# A nanobody against an archaeal DUF5615 domain-containing protein

The starting design was a nanobody (VHH) that sat against a loop-rich face of its target, a DUF5615 domain-containing protein from Archaea. All structures and changes in binding described here were computed, not measured.

Target sequence: MKFLLDANLPYSSADIFKNFNHKTEHSRKIGLGKVTDKEIIKYAIKNNQILVTKDLGFGDIRKYPIKEHKGIIILRVPFYYVAKQINEVLFNFLESIKKRKIEIENSLTIIEINKFRIRK

Starting nanobody, numbered sequentially like the target: QVQLVESGGGLVQAGGSLRLSCAASGSTLRIGDAGWYRQAPGKERELVAAINVRDGEIYYADSVKGRFTISRDNAKNTVYLQMNSLKPEDTAVYYCAAQLAGLNPVYWGQGTQVTVSS

Here is the predicted structure of the unmutated complex.
């Protein structure tokens, strides 16, 4: 799978996805660190990428219809989580979907500390 | 318009106690996830304690574990940091940070000075 990490995610989170053999870009490293929400999702769609973000606004299906993107993952963790805790949550998520063969492309996924939900 | 306001800081002798309070001003929105940070002169700001409204999870930095207690009073819409067995190295400006009603922005207080003398 292909992922685009939004600017509000740690740089090191890209390594978590790469360790699961996913192609991954970080928006700050490709010059998209200060673009609008509309611009970041357009880039992800154009490049067949699943957007990974902490911005709950991407969960509004009226604004971002599920049929119009390649996937959105919202990381819903406490604001005080730093890179270590964020990466542990992401590692556990990616391990779980690999082991359980769960499809997340073309869906809205919400990841919380100990669980996740998928809407197709 | 919306601001977090810390109170309860001051000068205290080593071994003493202080209780910090954090309340929202200019809004009736409930305080959600919250944390206390501190910054000593010449040092980076560090997270001291945090509380998660969703899971009830509480975090403490190793340096304060067993001495500090974070709590919340929903009726008063207030977050507390009880600081016991204070040490000179706890001297810092203490900041409250919180989200309100699940909103994306994190609000910060202006800070309250805590000074622990030997």

The target's F79 lay against binder D33 in CDR1 and A97, Q99 and V106 in CDR3, while its Y80 rested on framework L47 and CDR2 A50. Elsewhere in CDR2, N52 packed on target P78, E57 hydrogen-bonded to target Y81, and R54 made a salt bridge with target E112 while lying against the like-charged R76. In CDR3, N104 hydrogen-bonded to the target's D55.

## D55Y

The binder's own D55, in CDR2, only grazed target I113. In terms of predicted binding, D55Y was an improvement over the starting design, and it became the running best. The tyrosine packed on I113, and binder E57 gained a hydrogen bond to target Y80. An aromatic ring probably suited the nonpolar isoleucine better than a short carboxylate did.

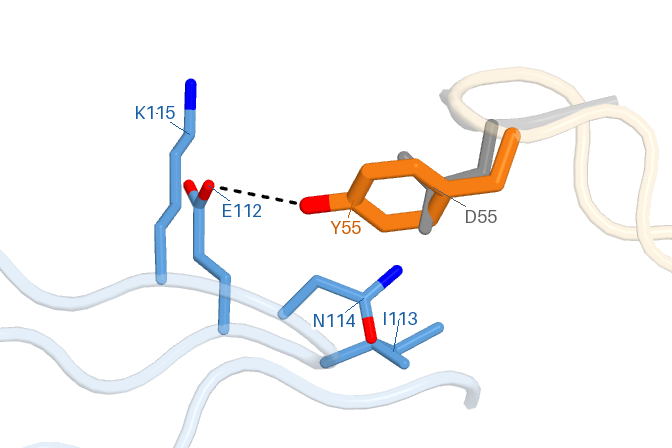
D55Y near target E112, I113 and N114, with the old side chain in gray, the new one in orange and target residues in blue. Only one of the repeated predictions is pictured each time, with dashes for its possible hydrogen bonds; the description keeps to bonds found in a majority of the models.

## N104S

In the running best, N104 of CDR3 lay only loosely against target D55 and L56. With N104S, predicted affinity held roughly steady, and the asparagine stayed. Serine made no lasting contact, which suggested that this edge of the interface contributed little at that stage.

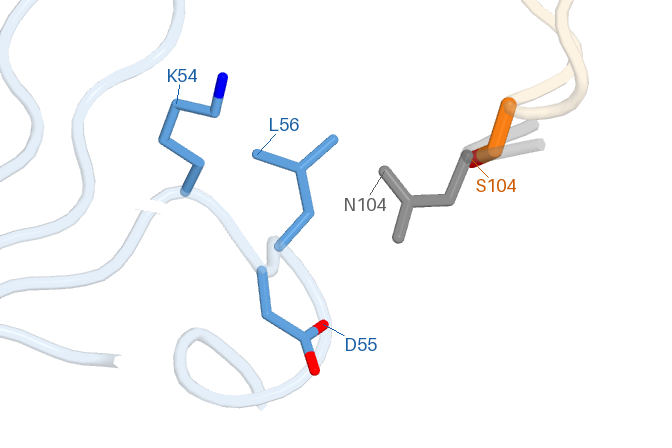
N104S beside target K54, D55 and L56.

## A50S + N52L + Y55D

Three CDR2 residues changed together: A50, which packed on target Y80; N52, on P78 and Y80; and Y55, on I113. Following these replacements, predicted binding was sharply reduced, and the variant was dropped. The complex could not be modelled reliably. Giving up the helpful tyrosine plausibly cost something, but its share could not be separated from those of a polar serine and a branched leucine beside Y80.

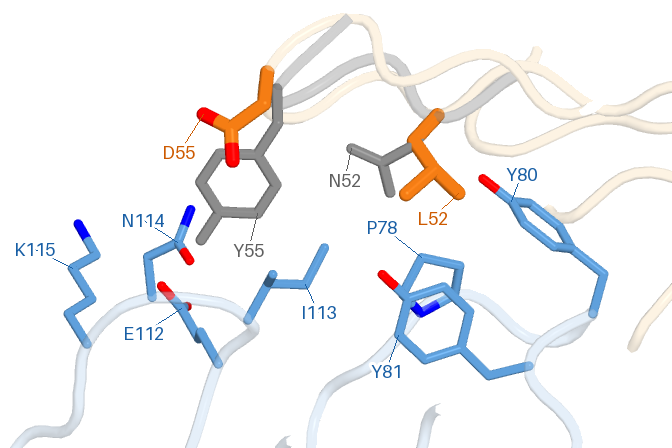
Y55D and N52L, laid onto the earlier design's pose, near target P78, Y80 and I113.

## E57Y

E57 of CDR2 hydrogen-bonded to target Y80 and Y81 and packed on the latter. E57Y was a large step backward in predicted binding and was not kept. No dependable pose emerged. A carboxylate is a good acceptor for tyrosine hydroxyls, and a bulky ring probably could not reproduce that arrangement.

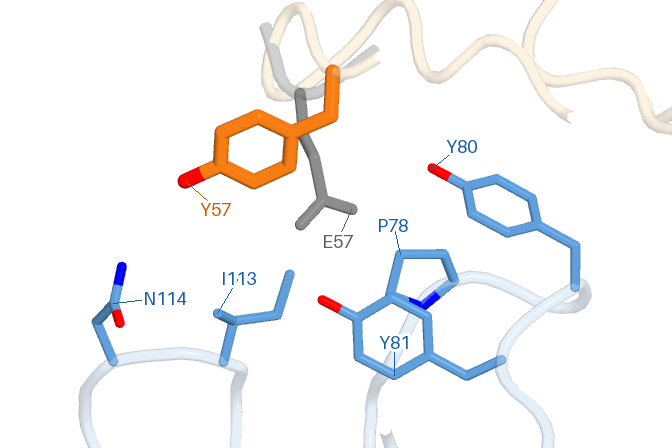
E57Y near target P78, Y80 and Y81.

## G35D + I51L

G35 in CDR1 just brushed target F79, and I51 in CDR2 did the same to Y80. With G35D + I51L, predicted affinity fell, so the running best stood. The variant's placement was too uncertain to read contacts from. A charge beside the F79 ring seemed a likelier problem than an exchange of similar aliphatic residues, although neither was tested alone.

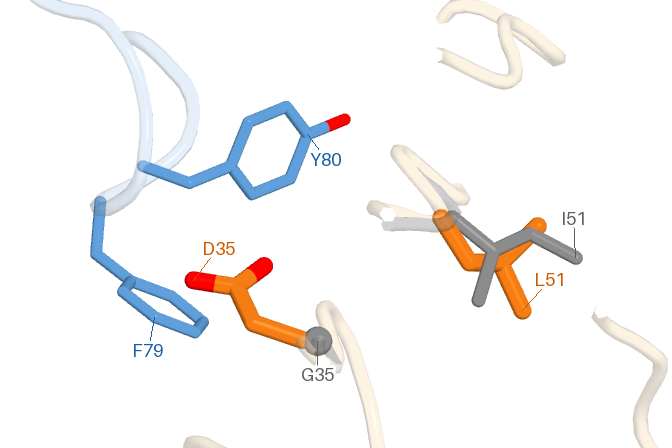
G35D and I51L, laid onto the earlier design's pose, with target F79 and Y80.

## N52S

N52 in CDR2 packed on target P78 and Y80. Following N52S, predicted binding was enhanced, and the variant became the running best. Serine kept the Y80 contact, and binder Y55 now also packed on target V77. The smaller side chain may have let CDR2 settle closer to the target loop.

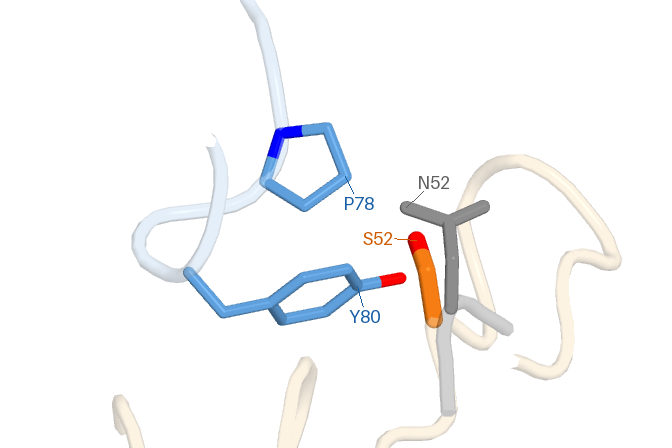
N52S with target P78 and Y80.

## I51L + A101E

I51 in CDR2 made only glancing contact with target Y80, and A101 in CDR3 had no stable partner. For predicted binding, I51L + A101E was an improvement over the running best, and both were carried forward.

The contacts did not explain the gain. L51 still only skimmed Y80, E101 found no partner, and the packing of binder S52 on Y80 and Y55 on V77 was lost. Leucine was evidently tolerable at 51, however, which cast further suspicion on G35D in the earlier pair.

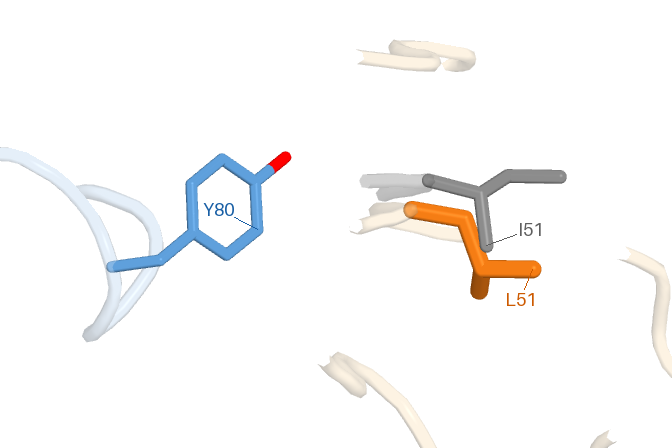
I51L beside target Y80.

## L51W + R54G + Y55F

All three positions lay in CDR2. L51 grazed target Y80, and R54 paired with E112 while packing on R76, with R117 also nearby. Y55 by now hydrogen-bonded to the target's R76 backbone and packed on P78, E112 and I113. With these replacements, predicted affinity fell steeply, and none was kept.

W51 still hardly reached Y80, and G54 lost steady contact altogether. F55 packed on R76, V77, P78 and I113 but had no hydroxyl for the backbone bond. Binder S52 regained Y80, while D33 came off P78. Losing the salt bridge and the hydrogen bond together was a plausible cause, though no single replacement could be blamed.

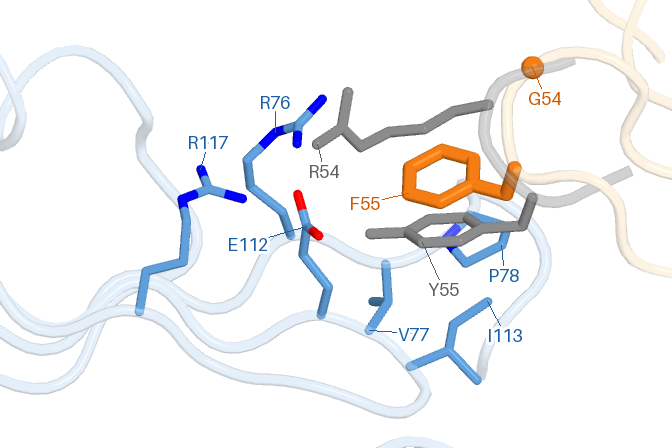
Y55F and R54G near target R76, P78, E112 and I113.

## G35L + L51F + A97Y

G35 in CDR1 and L51 in CDR2 lightly touched target F79 and Y80, respectively, while A97 in CDR3 packed on F79. Following this triple replacement, predicted binding was greatly reduced, and it was discarded. The variant had no convincing docked position. Every side chain had grown, and those at 35 and 97 may have filled the space F79 needed.

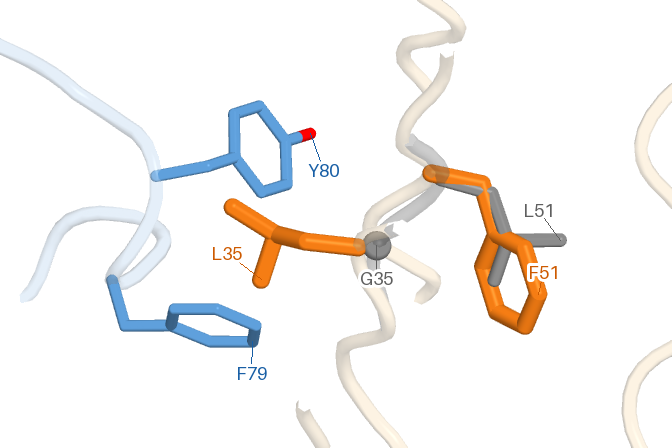
G35L and L51F, laid onto the earlier design's pose, with target F79 and Y80.

## Q99R

Q99 of CDR3 packed on target F79. In predicted binding, Q99R was neither a clear gain nor a clear loss, and the running best kept its glutamine. Arginine packed on F79 too, so either long side chain apparently could cover the ring.

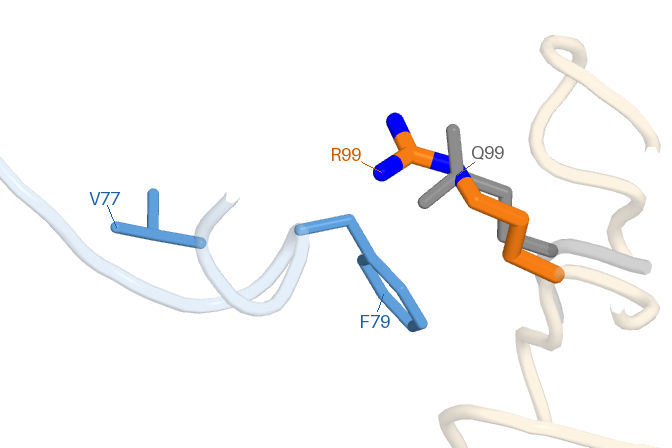
Q99R with target V77 and F79.

## S52D

S52 in CDR2 was at this point packed on target P78. With S52D, predicted affinity dropped heavily, and serine was retained. No trustworthy pose was found. Since the similarly sized asparagine had been accommodated, the likely problem was a negative charge pressed against the proline and the neighbouring Y80.

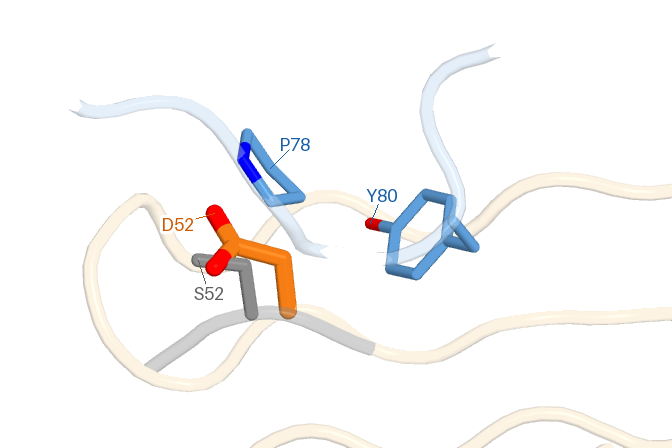
S52D beside target P78 and Y80.

## A34G + Q99R + L103Q

A34 in CDR1 brushed target F79 and Y80. In CDR3, Q99 packed on F79, and L103 had no consistent contact. Following these replacements, predicted binding was enhanced, and all three entered the running best.

R99 packed on F79 and now hydrogen-bonded to the target's V77 backbone. G34 grazed F79, and Q103 grazed target L56. Binder D33 gained a hydrogen bond to the F79 backbone, and S52 again packed on Y80. Since Q99R alone had made little difference, the gain seemed to need at least one of its companions. Perhaps removing the methyl group at 34 let the target loop seat better for these backbone bonds.

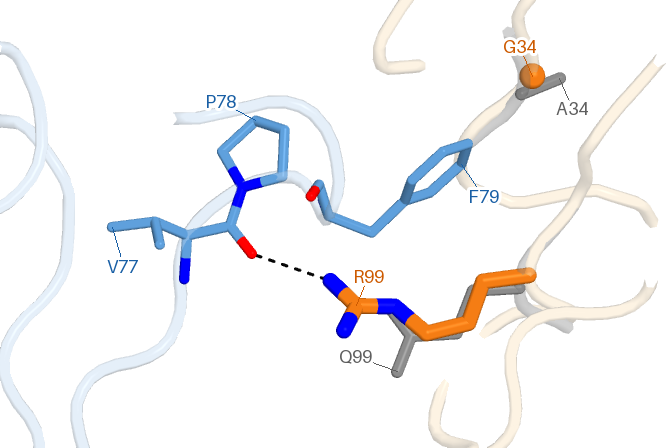
Q99R and A34G with target V77, P78 and F79.

## R54Q

R54 of CDR2 formed a salt bridge with target E112 while packing on the positively charged R76. R54Q was a step backward from the running best in predicted binding, so arginine stayed. Glutamine hydrogen-bonded to both R76 and E112. The salt bridge and packing were apparently worth more than these neutral bonds and the relief from repulsion.

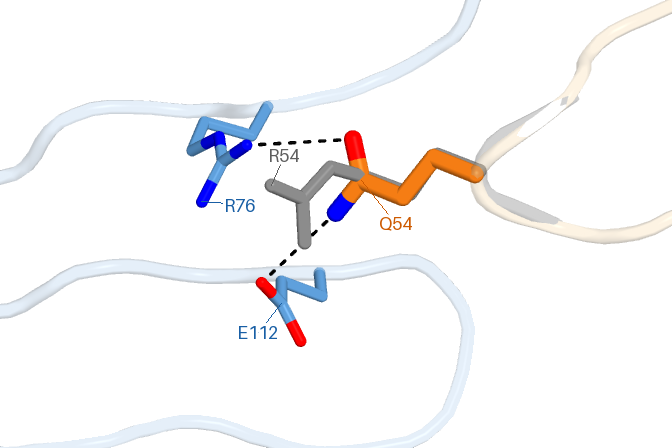
R54Q with target R76 and E112.

## G34E + S52H

G34 in CDR1 lay lightly against target F79, and S52 in CDR2 packed on P78 and Y80. With G34E + S52H, predicted affinity fell a long way, and the pair was rejected.

E34 only skimmed F79 and Y80. H52 packed on P78 and I113 and made a backbone hydrogen bond to Y80, and binder D33 also reached Y80. Meanwhile, binder R54 came off target R76, and Y55 lost its bond to the R76 backbone and its packing on P78. One or both larger side chains probably displaced CDR2, trading good contacts for poorer ones.

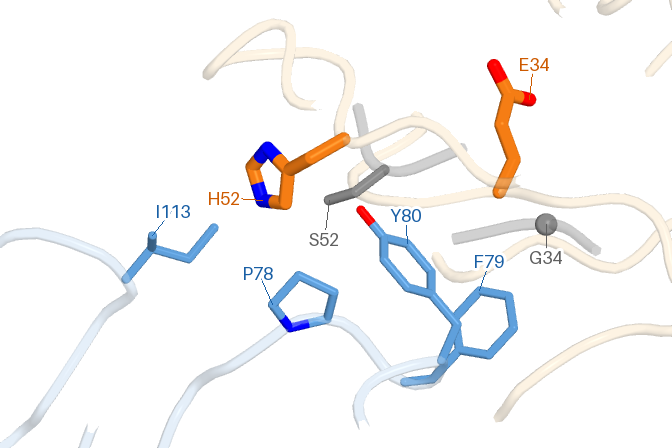
S52H and G34E near target P78, F79, Y80 and I113.

## E57F

E57 in CDR2 both hydrogen-bonded to and packed on target Y80 and Y81. Following E57F, predicted binding was much reduced, and glutamate remained. As with tyrosine here, the pose was unreliable. Phenylalanine cannot make the side-chain hydrogen bonds, and the two results suggested that these target rings were better served by a polar acceptor than by another ring.

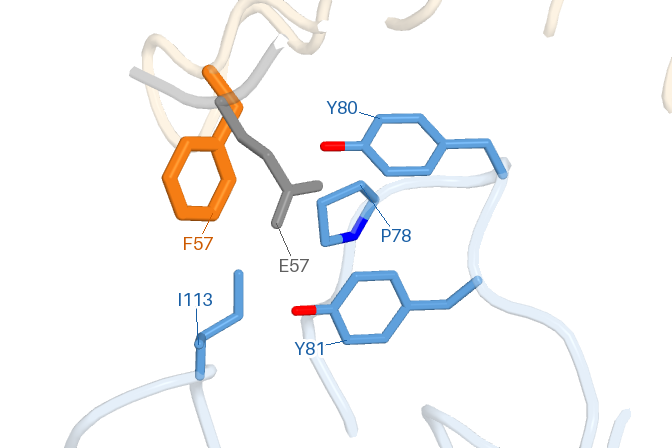
E57F near target P78, Y80 and Y81.

## Y55W

Y55 in CDR2 hydrogen-bonded to the target's R76 backbone and packed on P78, E112 and I113. For predicted binding, Y55W was a major step backward and was not adopted. Tryptophan packed on R76, V77, P78 and I113 but missed the backbone bond, as phenylalanine had. Binder D33 also lost its bond to the F79 backbone. The site seemed to reward tyrosine's particular size and hydroxyl more than aromatic surface alone.

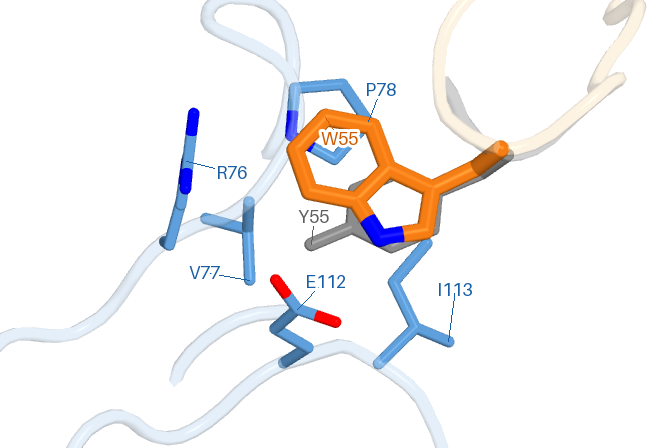
Y55W among target R76, V77, P78, E112 and I113.

## The resulting design

The best design overall carried A34G + I51L + N52S + D55Y + Q99R + A101E + L103Q. It was predicted to bind far better than the start, with a confidently modelled interface.

Final sequence: QVQLVESGGGLVQAGGSLRLSCAASGSTLRIGDGGWYRQAPGKERELVAALSVRYGEIYYADSVKGRFTISRDNAKNTVYLQMNSLKPEDTAVYYCAARLEGQNPVYWGQGTQVTVSS

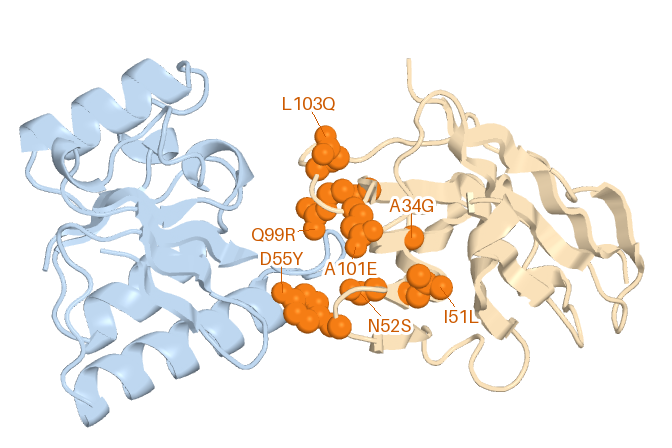
The whole final complex, with the target in pale blue, the binder in pale orange and side chains that differ from the start as orange spheres.

## What this target wants from a binder

The predictions favored a close fit around the target's R76 to Y81 stretch, supported by contacts with E112 and I113. Target F79 was enclosed by binder D33, Y37, A97, R99 and V106, with D33 and R99 also hydrogen-bonding to the loop's backbone. Target Y80 rested on the small A50 and S52. At the edge, binder N104 bonded to target D55 and the L56 backbone, although replacing it earlier had mattered little.

The clearest predicted preferences lay in CDR2: a small, neutral serine at 52, arginine at 54 to pair with target E112, tyrosine at 55 to cover I113 and bond to the R76 backbone, and glutamate at 57 for Y80 and Y81.

The predictions argued against a negative charge at 52, giving up the salt bridge at 54, tryptophan at 55 and aromatic rings at 57. They also favored keeping 34, 35, 52 and 97 small, though bulky side chains there were only tried alongside other replacements.